The site on this CBS domain-containing protein posed a problem of mixed chemistry: a binder had to cover exposed leucines on a helix and an adjoining loop of proline, isoleucine and cysteine, while accommodating the glutamines and backbone polar groups among them. The binder was a nanobody, numbered sequentially along its chain rather than by an antibody scheme. All structures and binding outcomes described here were computed predictions, not measurements.

Target sequence: MDIRDIMTKKIEYIDAEASVYDAIEKMVDKRIRSLLVRSKEEAGGMGVITVRDIAFRVIGTGGDPQKITVAEITSKPLICVQPDATLDLVLGLMQQSNVSRVFVCNEQKPCGVISIMDVVGGALIERARQGHGS

Starting nanobody: DVQLVESGGGLVQPGGSLRLSCAASESNISEYHNAWYRQGPGEQRELVAVILVSGKTVYADSVKGRFTISRDNAKNMVYLLMSNLRPEDTAVYYCNRLGFPPWGQGTQVTVSS

In the starting model, nanobody CDR2 and nearby framework residues covered the target helix from Asp88 to Ser97. CDR1 met the loop at target Pro77 and Ile79, and CDR3 reached Gly44, Ile79 and Gln108. Each mutant was made from, and compared with, the best design so far, termed the baseline. Substitutions always refer to the nanobody.

The CDR2 substitution p.Lys56Val left predicted binding unchanged. Valine lay against target Gln96 as lysine had, while nanobody Leu52 traded target Gln96 and Ser97 for Ile79. The lysine's charge appeared dispensable, but the baseline was kept.

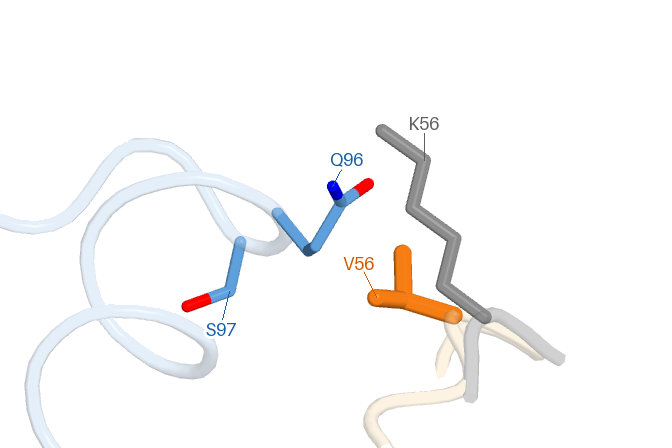
Position 56 in p.Lys56Val beside target Gln96 and Ser97, with the old side chain gray, the new one orange and target residues blue. Dashes in these pictures mark polar contacts in a single prediction; the discussion ignores those that don't recur across predictions.

In CDR1, p.His33Arg scored far below the baseline. Histidine had hydrogen-bonded to the backbone of target Pro77 and rested on Pro77 and Ile79; with arginine, no reliable complex was modelled. Arginine can also donate hydrogen bonds, but its length and charge probably suited this close, largely nonpolar spot poorly.

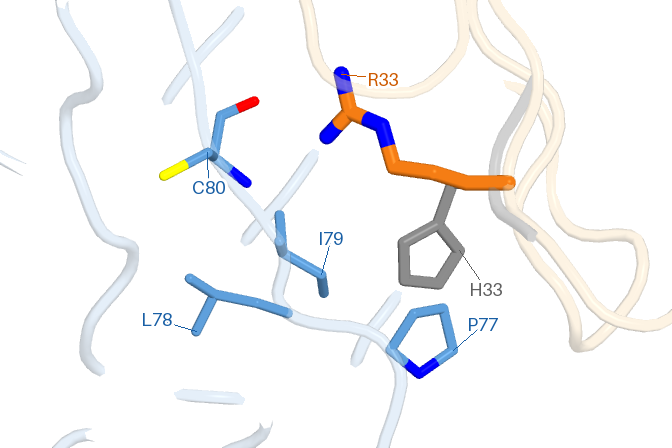
The p.His33Arg mutant overlaid on the baseline pose at target Pro77 to Cys80.

The neighboring p.Tyr32Trp improved predicted binding and became the baseline. Tyrosine had grazed target Gly44 and Pro77, and tryptophan only grazed Pro77, so the contacts did not explain the gain.

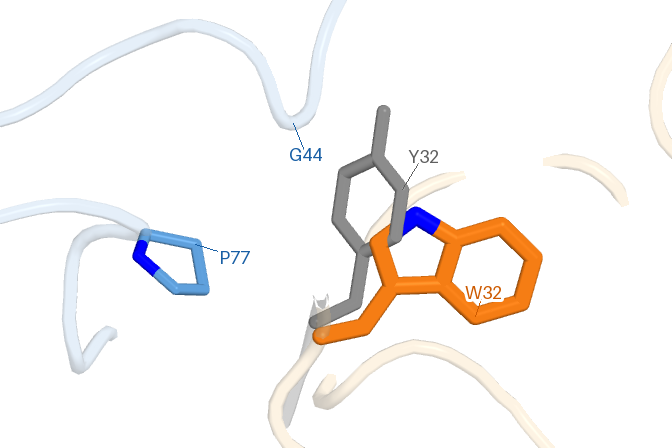
The p.Tyr32Trp substitution near target Gly44 and Pro77.

With p.Leu52Glu in CDR2, the predicted loss was large. Leucine had lain against target Gln96 and Ser97, and the mutant could not be placed with confidence. Although those residues are polar, target Ile79 and Leu93 were close by, and burying a carboxylate there was probably costly.

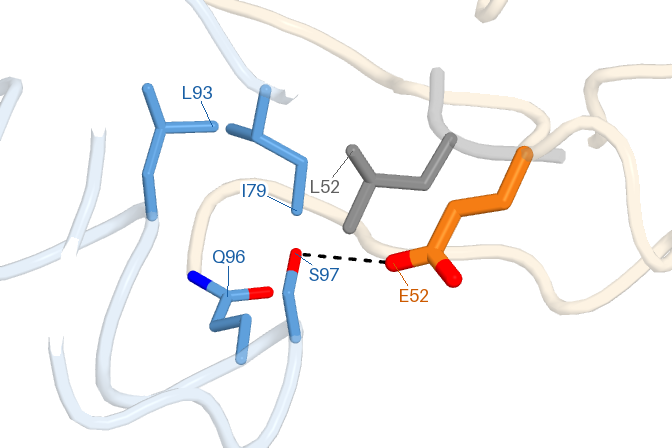
The p.Leu52Glu substitution with target Ile79, Leu93, Gln96 and Ser97.

The CDR3 mutant p.Gly99Ser scored level with the baseline and was not adopted. Glycine's marginal contact with target Glu107 gave way to an equally marginal one between serine and Cys80. A small side chain evidently fitted, without a clear benefit.

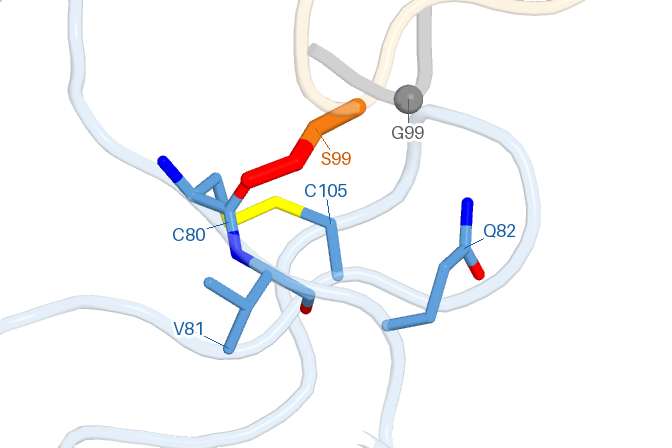
The p.Gly99Ser substitution near target Cys80, Val81, Gln82 and Cys105.

Predicted binding was sharply reduced by p.Val58His in CDR2. Valine had nestled among target Leu89, Gly92, Leu93 and Gln96, whereas histidine yielded no dependable binding mode. Glycine leaves a shallow hollow on a helix, which plausibly suited a compact aliphatic group better than a larger, polar ring.

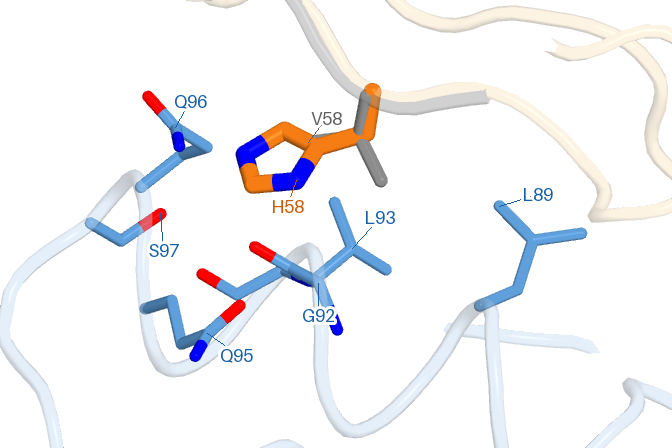
The p.Val58His mutant superimposed on the baseline pose around target Leu89, Gly92, Leu93 and Gln96.

The CDR1 mutant p.His33Phe was predicted to bind far more weakly, and its placement was uncertain. Phenylalanine preserved a flat ring but could not reproduce histidine's hydrogen bond to the target Pro77 backbone. Together with the arginine result, this suggested that the position needed both compactness and a polar atom in the right place.

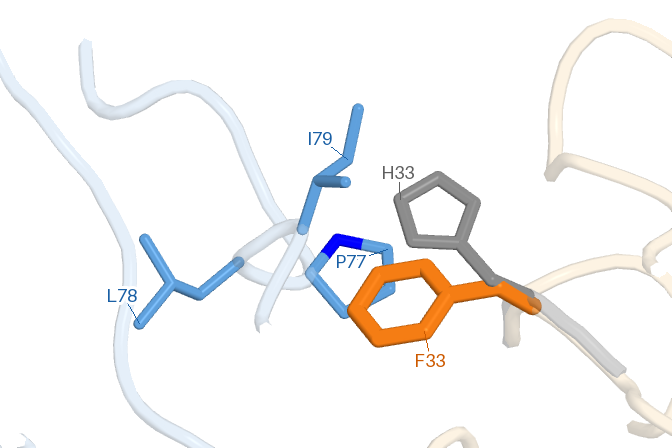
The p.His33Phe mutant overlaid on the baseline pose at target Pro77, Leu78 and Ile79.

Spanning all three CDRs, p.His33Phe + p.Val58Gln + p.Gly99Tyr also scored far below the baseline. No credible complex emerged. The mutant removed the histidine's bond to target Pro77, put an amide against the helix leucines and added bulk where glycine had skirted Glu107. Because p.His33Phe alone caused a large predicted loss, the other two could not be judged.

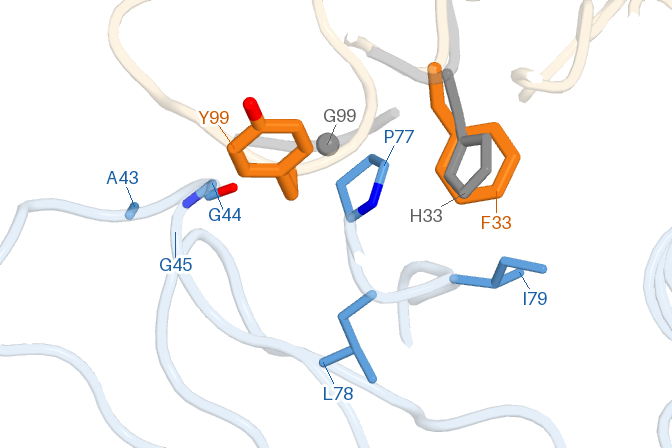
The p.His33Phe and p.Gly99Tyr substitutions superimposed on the baseline pose near target Ala43 to Gly45 and Pro77 to Ile79.

The combination p.Leu52Ile + p.Tyr59Thr + p.Pro101Gly gave a predicted gain and was carried forward. In CDR2, isoleucine kept leucine's contacts with target Gln96 and Ser97, and threonine, like tyrosine, only brushed Asp88 and Leu89. In CDR3, proline's nonpolar contact with target Gln108 became a hydrogen bond from the glycine backbone, and framework Tyr37 gained one to target Gln82. A freer CDR3 may have allowed these bonds, although no substitution was tested alone.

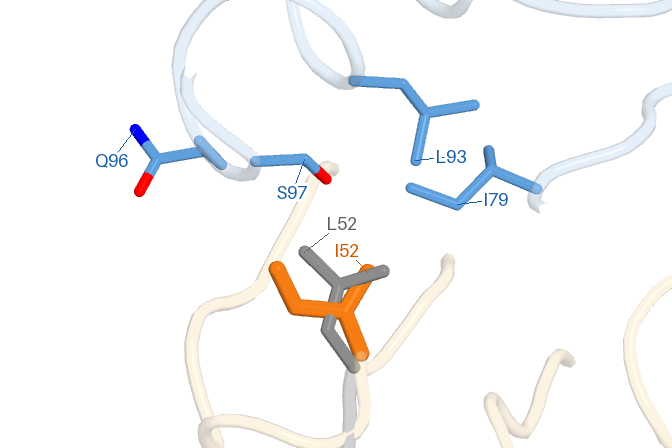
The p.Leu52Ile substitution among target Ile79, Leu93, Gln96 and Ser97.

The mutant p.Asn28Lys + p.Asn34Met + p.Val53Thr + p.Gly99Ser scored above the baseline and replaced it. CDR1 positions 28 and 34 made no steady target contact before or after, and Thr53 in CDR2 leaned on target Pro77 as valine had. Where glycine had hardly reached the target, Ser99 sat against Cys80 and hydrogen-bonded to the backbone of Cys80 and Gln82. Nanobody Phe100 added target Ala43, while Tyr37 lost Gln82 and Leu98 lost Ile79. The serine bonds were a plausible contributor, but p.Gly99Ser alone had been neutral earlier, so any benefit presumably depended on other substitutions.

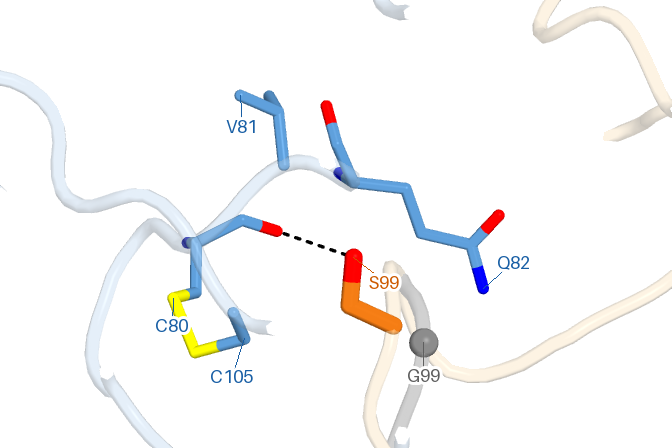
The p.Gly99Ser substitution beside target Cys80, Val81, Gln82 and Cys105.

A large predicted loss followed p.Glu31Lys + p.His33Trp + p.Arg97Pro + p.Phe100Ser, in CDR1 and CDR3. The model found no convincing arrangement. Glu31 had only skimmed target Pro77 and Arg97 had no stable contact, but Phe100 had covered target Ala43, Gly44, Leu78, Cys80 and Cys105, which serine was too small to span. Enlarging His33 or constraining the loop with proline could equally have been responsible.

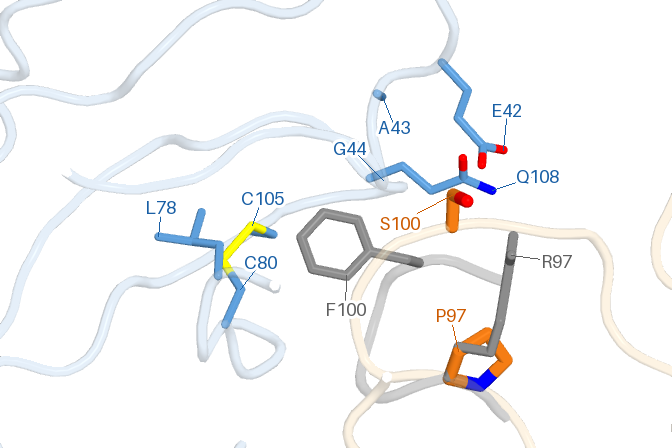
The p.Phe100Ser and p.Arg97Pro substitutions overlaid on the baseline pose near target Ala43, Gly44, Leu78, Cys80 and Cys105.

For p.His33Arg + p.Thr57Ala + p.Arg97Ser + p.Phe100Tyr, predicted binding was greatly reduced. The binding mode was again unresolved. Thr57 in CDR2 had been peripheral to target Gln96, Arg97 had made no steady contact, and tyrosine added a hydroxyl to the ring covering the cysteine patch. The known effect of p.His33Arg was enough to account for the result, leaving Tyr100 unassessed.

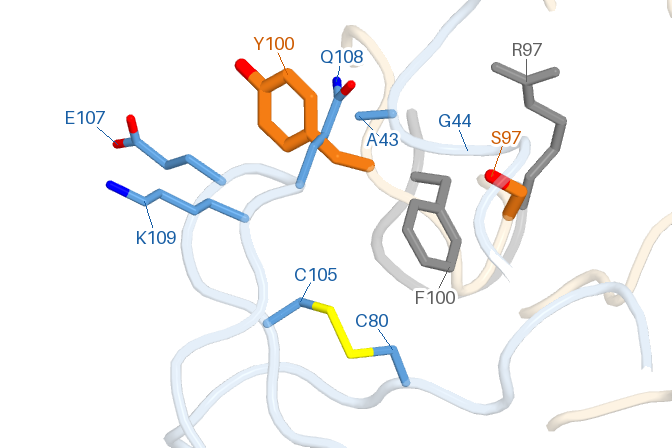
The p.Phe100Tyr and p.Arg97Ser substitutions superimposed on the baseline pose near target Ala43, Gly44, Cys80, Cys105 and Gln108.

The CDR2 reversion p.Ile52Leu made no appreciable difference to predicted binding, and isoleucine was retained. Both isomers contacted target Gln96 and Ser97; nanobody Leu98 regained target Ile79 and Phe100 lost Ala43. Their equivalence suggested that the earlier triple mutant owed its gain mainly to its other substitutions.

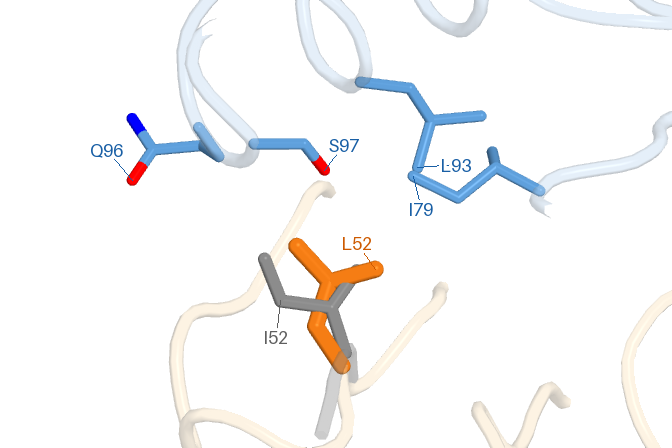
The p.Ile52Leu substitution with target Ile79, Leu93, Gln96 and Ser97.

The mutant p.Ile52Lys + p.Leu98Ser + p.Ser99Thr was predicted to bind much more weakly. It had no well-defined position on the target. Lysine brought charge to the CDR2 position where glutamate had scored poorly. In CDR3, Ser98 shortened a side chain that had touched target Cys80, and Thr99 added a methyl group beside the backbone hydrogen bonds. These effects could not be separated.

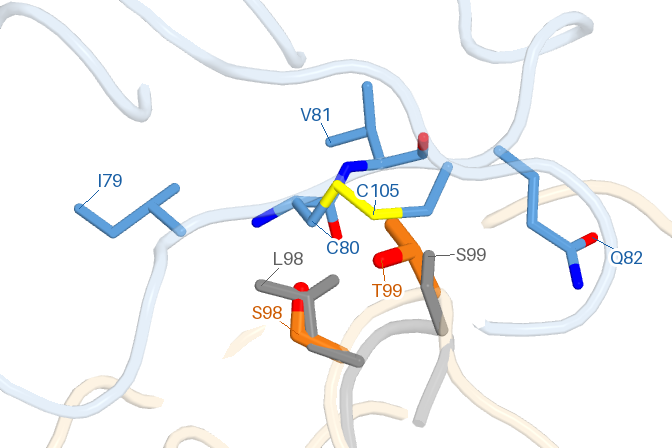
The p.Ser99Thr and p.Leu98Ser substitutions overlaid on the baseline pose at target Ile79 to Gln82 and Cys105.

With one substitution in each CDR, p.His33Trp + p.Ile52Met + p.Phe100Ile scored far below the baseline. No trustworthy complex was obtained. All three new residues were hydrophobic, but tryptophan was much larger than the histidine at target Pro77, methionine was more flexible than the isoleucine at Gln96, and isoleucine lacked the flat face that Phe100 had presented to Gly44 and Cys105. Earlier results made position 33 the leading suspect.

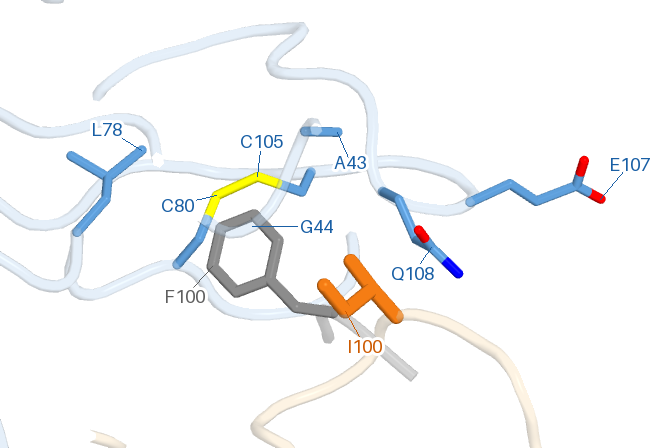
The p.Phe100Ile substitution superimposed on the baseline pose near target Ala43, Gly44, Leu78, Cys80 and Cys105.

Within CDR3, p.Leu98Phe + p.Ser99Val + p.Gly101Thr produced a large predicted loss. Phe98 extended leucine's contact with target Cys80 to Ile79 and Leu93, and nanobody Tyr37 met Gln82, though Phe100 lost Ala43. Thr101, like glycine by this stage, only brushed target Gln108. Val99 lacked serine's bonds to the Cys80 and Gln82 backbone and made only glancing contacts. Added nonpolar contact apparently did not compensate for placing a branched, nonpolar group near those backbone atoms.

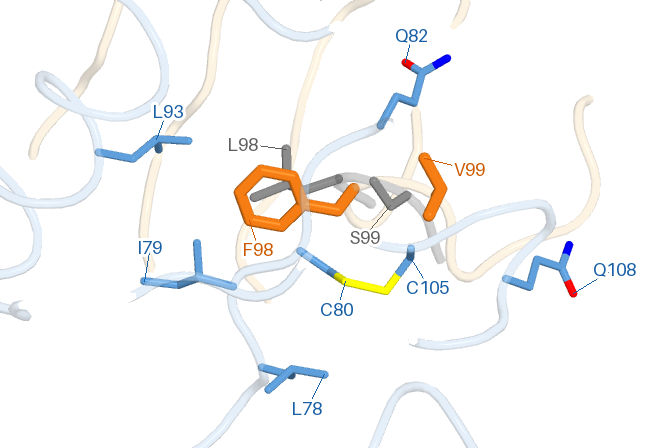
The p.Ser99Val and p.Leu98Phe substitutions near target Ile79, Cys80, Gln82, Leu93 and Cys105.

Predicted binding fell steeply with p.Glu31Asp + p.Trp32Tyr + p.Thr59Tyr + p.Ser99Asp, and the nanobody shifted on the target. Positions 31 and 59 remained peripheral, while Tyr32 only grazed target Gly44 and Pro77, against which tryptophan had by now settled. Asp99 lay on target Leu78 without serine's hydrogen bonds, consistent with a carboxylate being unable to donate them. His33 lost its bond to target Pro77, and Val58 and Ala60 left Leu89. New backbone bonds from nanobody Arg45 to target Gln82 and from Leu98 to Cys80 seemingly did not offset this, and no single substitution could be blamed.

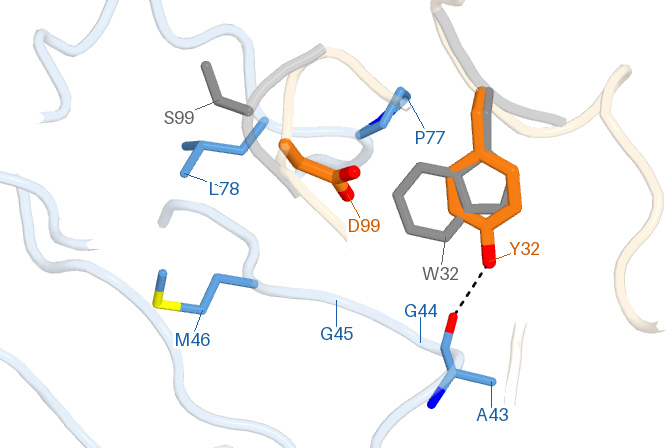
The p.Ser99Asp and p.Trp32Tyr substitutions near target Ala43 to Met46, Pro77 and Leu78, with the baseline binder overlaid on the mutant's pose.

The best design carried p.Asn28Lys + p.Tyr32Trp + p.Asn34Met + p.Leu52Ile + p.Val53Thr + p.Tyr59Thr + p.Gly99Ser + p.Pro101Gly. It scored far above the starting nanobody, with a confidently modelled interface.

Final nanobody: DVQLVESGGGLVQPGGSLRLSCAASESKISEWHMAWYRQGPGEQRELVAVIITSGKTVTADSVKGRFTISRDNAKNMVYLLMSNLRPEDTAVYYCNRLSFGPWGQGTQVTVSS

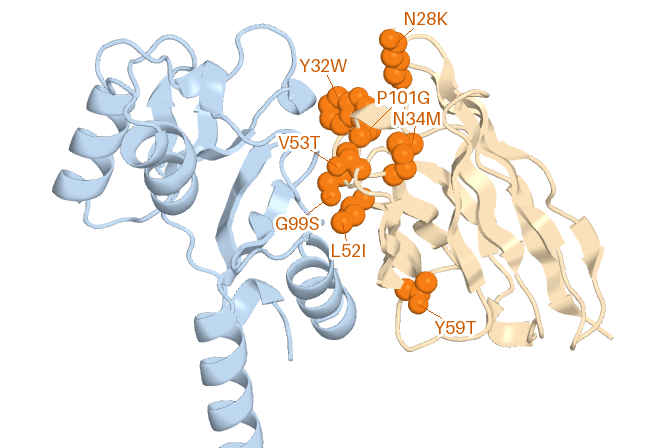
The final complex, with the target pale blue, the nanobody pale orange and side chains differing from the start as orange spheres.

Overall, the predictions favored a binder that combined close nonpolar fit with small hydrogen-bonding side chains directed at the target's loop backbone. At target Pro77 and Ile79, they favored histidine at nanobody position 33, flanked by tryptophan at 32. On the helix, they favored valine at 58 over target Gly92 and leucine or isoleucine at 52, with nanobody Leu47, Val50 and Ala60 covering Leu89 and Leu93; position 56 accepted lysine or valine. In CDR3, the preferred arrangement had Ser99 bonded to the target Cys80 and Gln82 backbone, between Leu98 and the broad ring of Phe100 and followed by Gly101, although this evidence came largely from combined substitutions. The clearest changes to avoid were replacing His33, putting charge at 52 and placing a larger polar group at 58, with weaker evidence against anything bigger than serine at 99.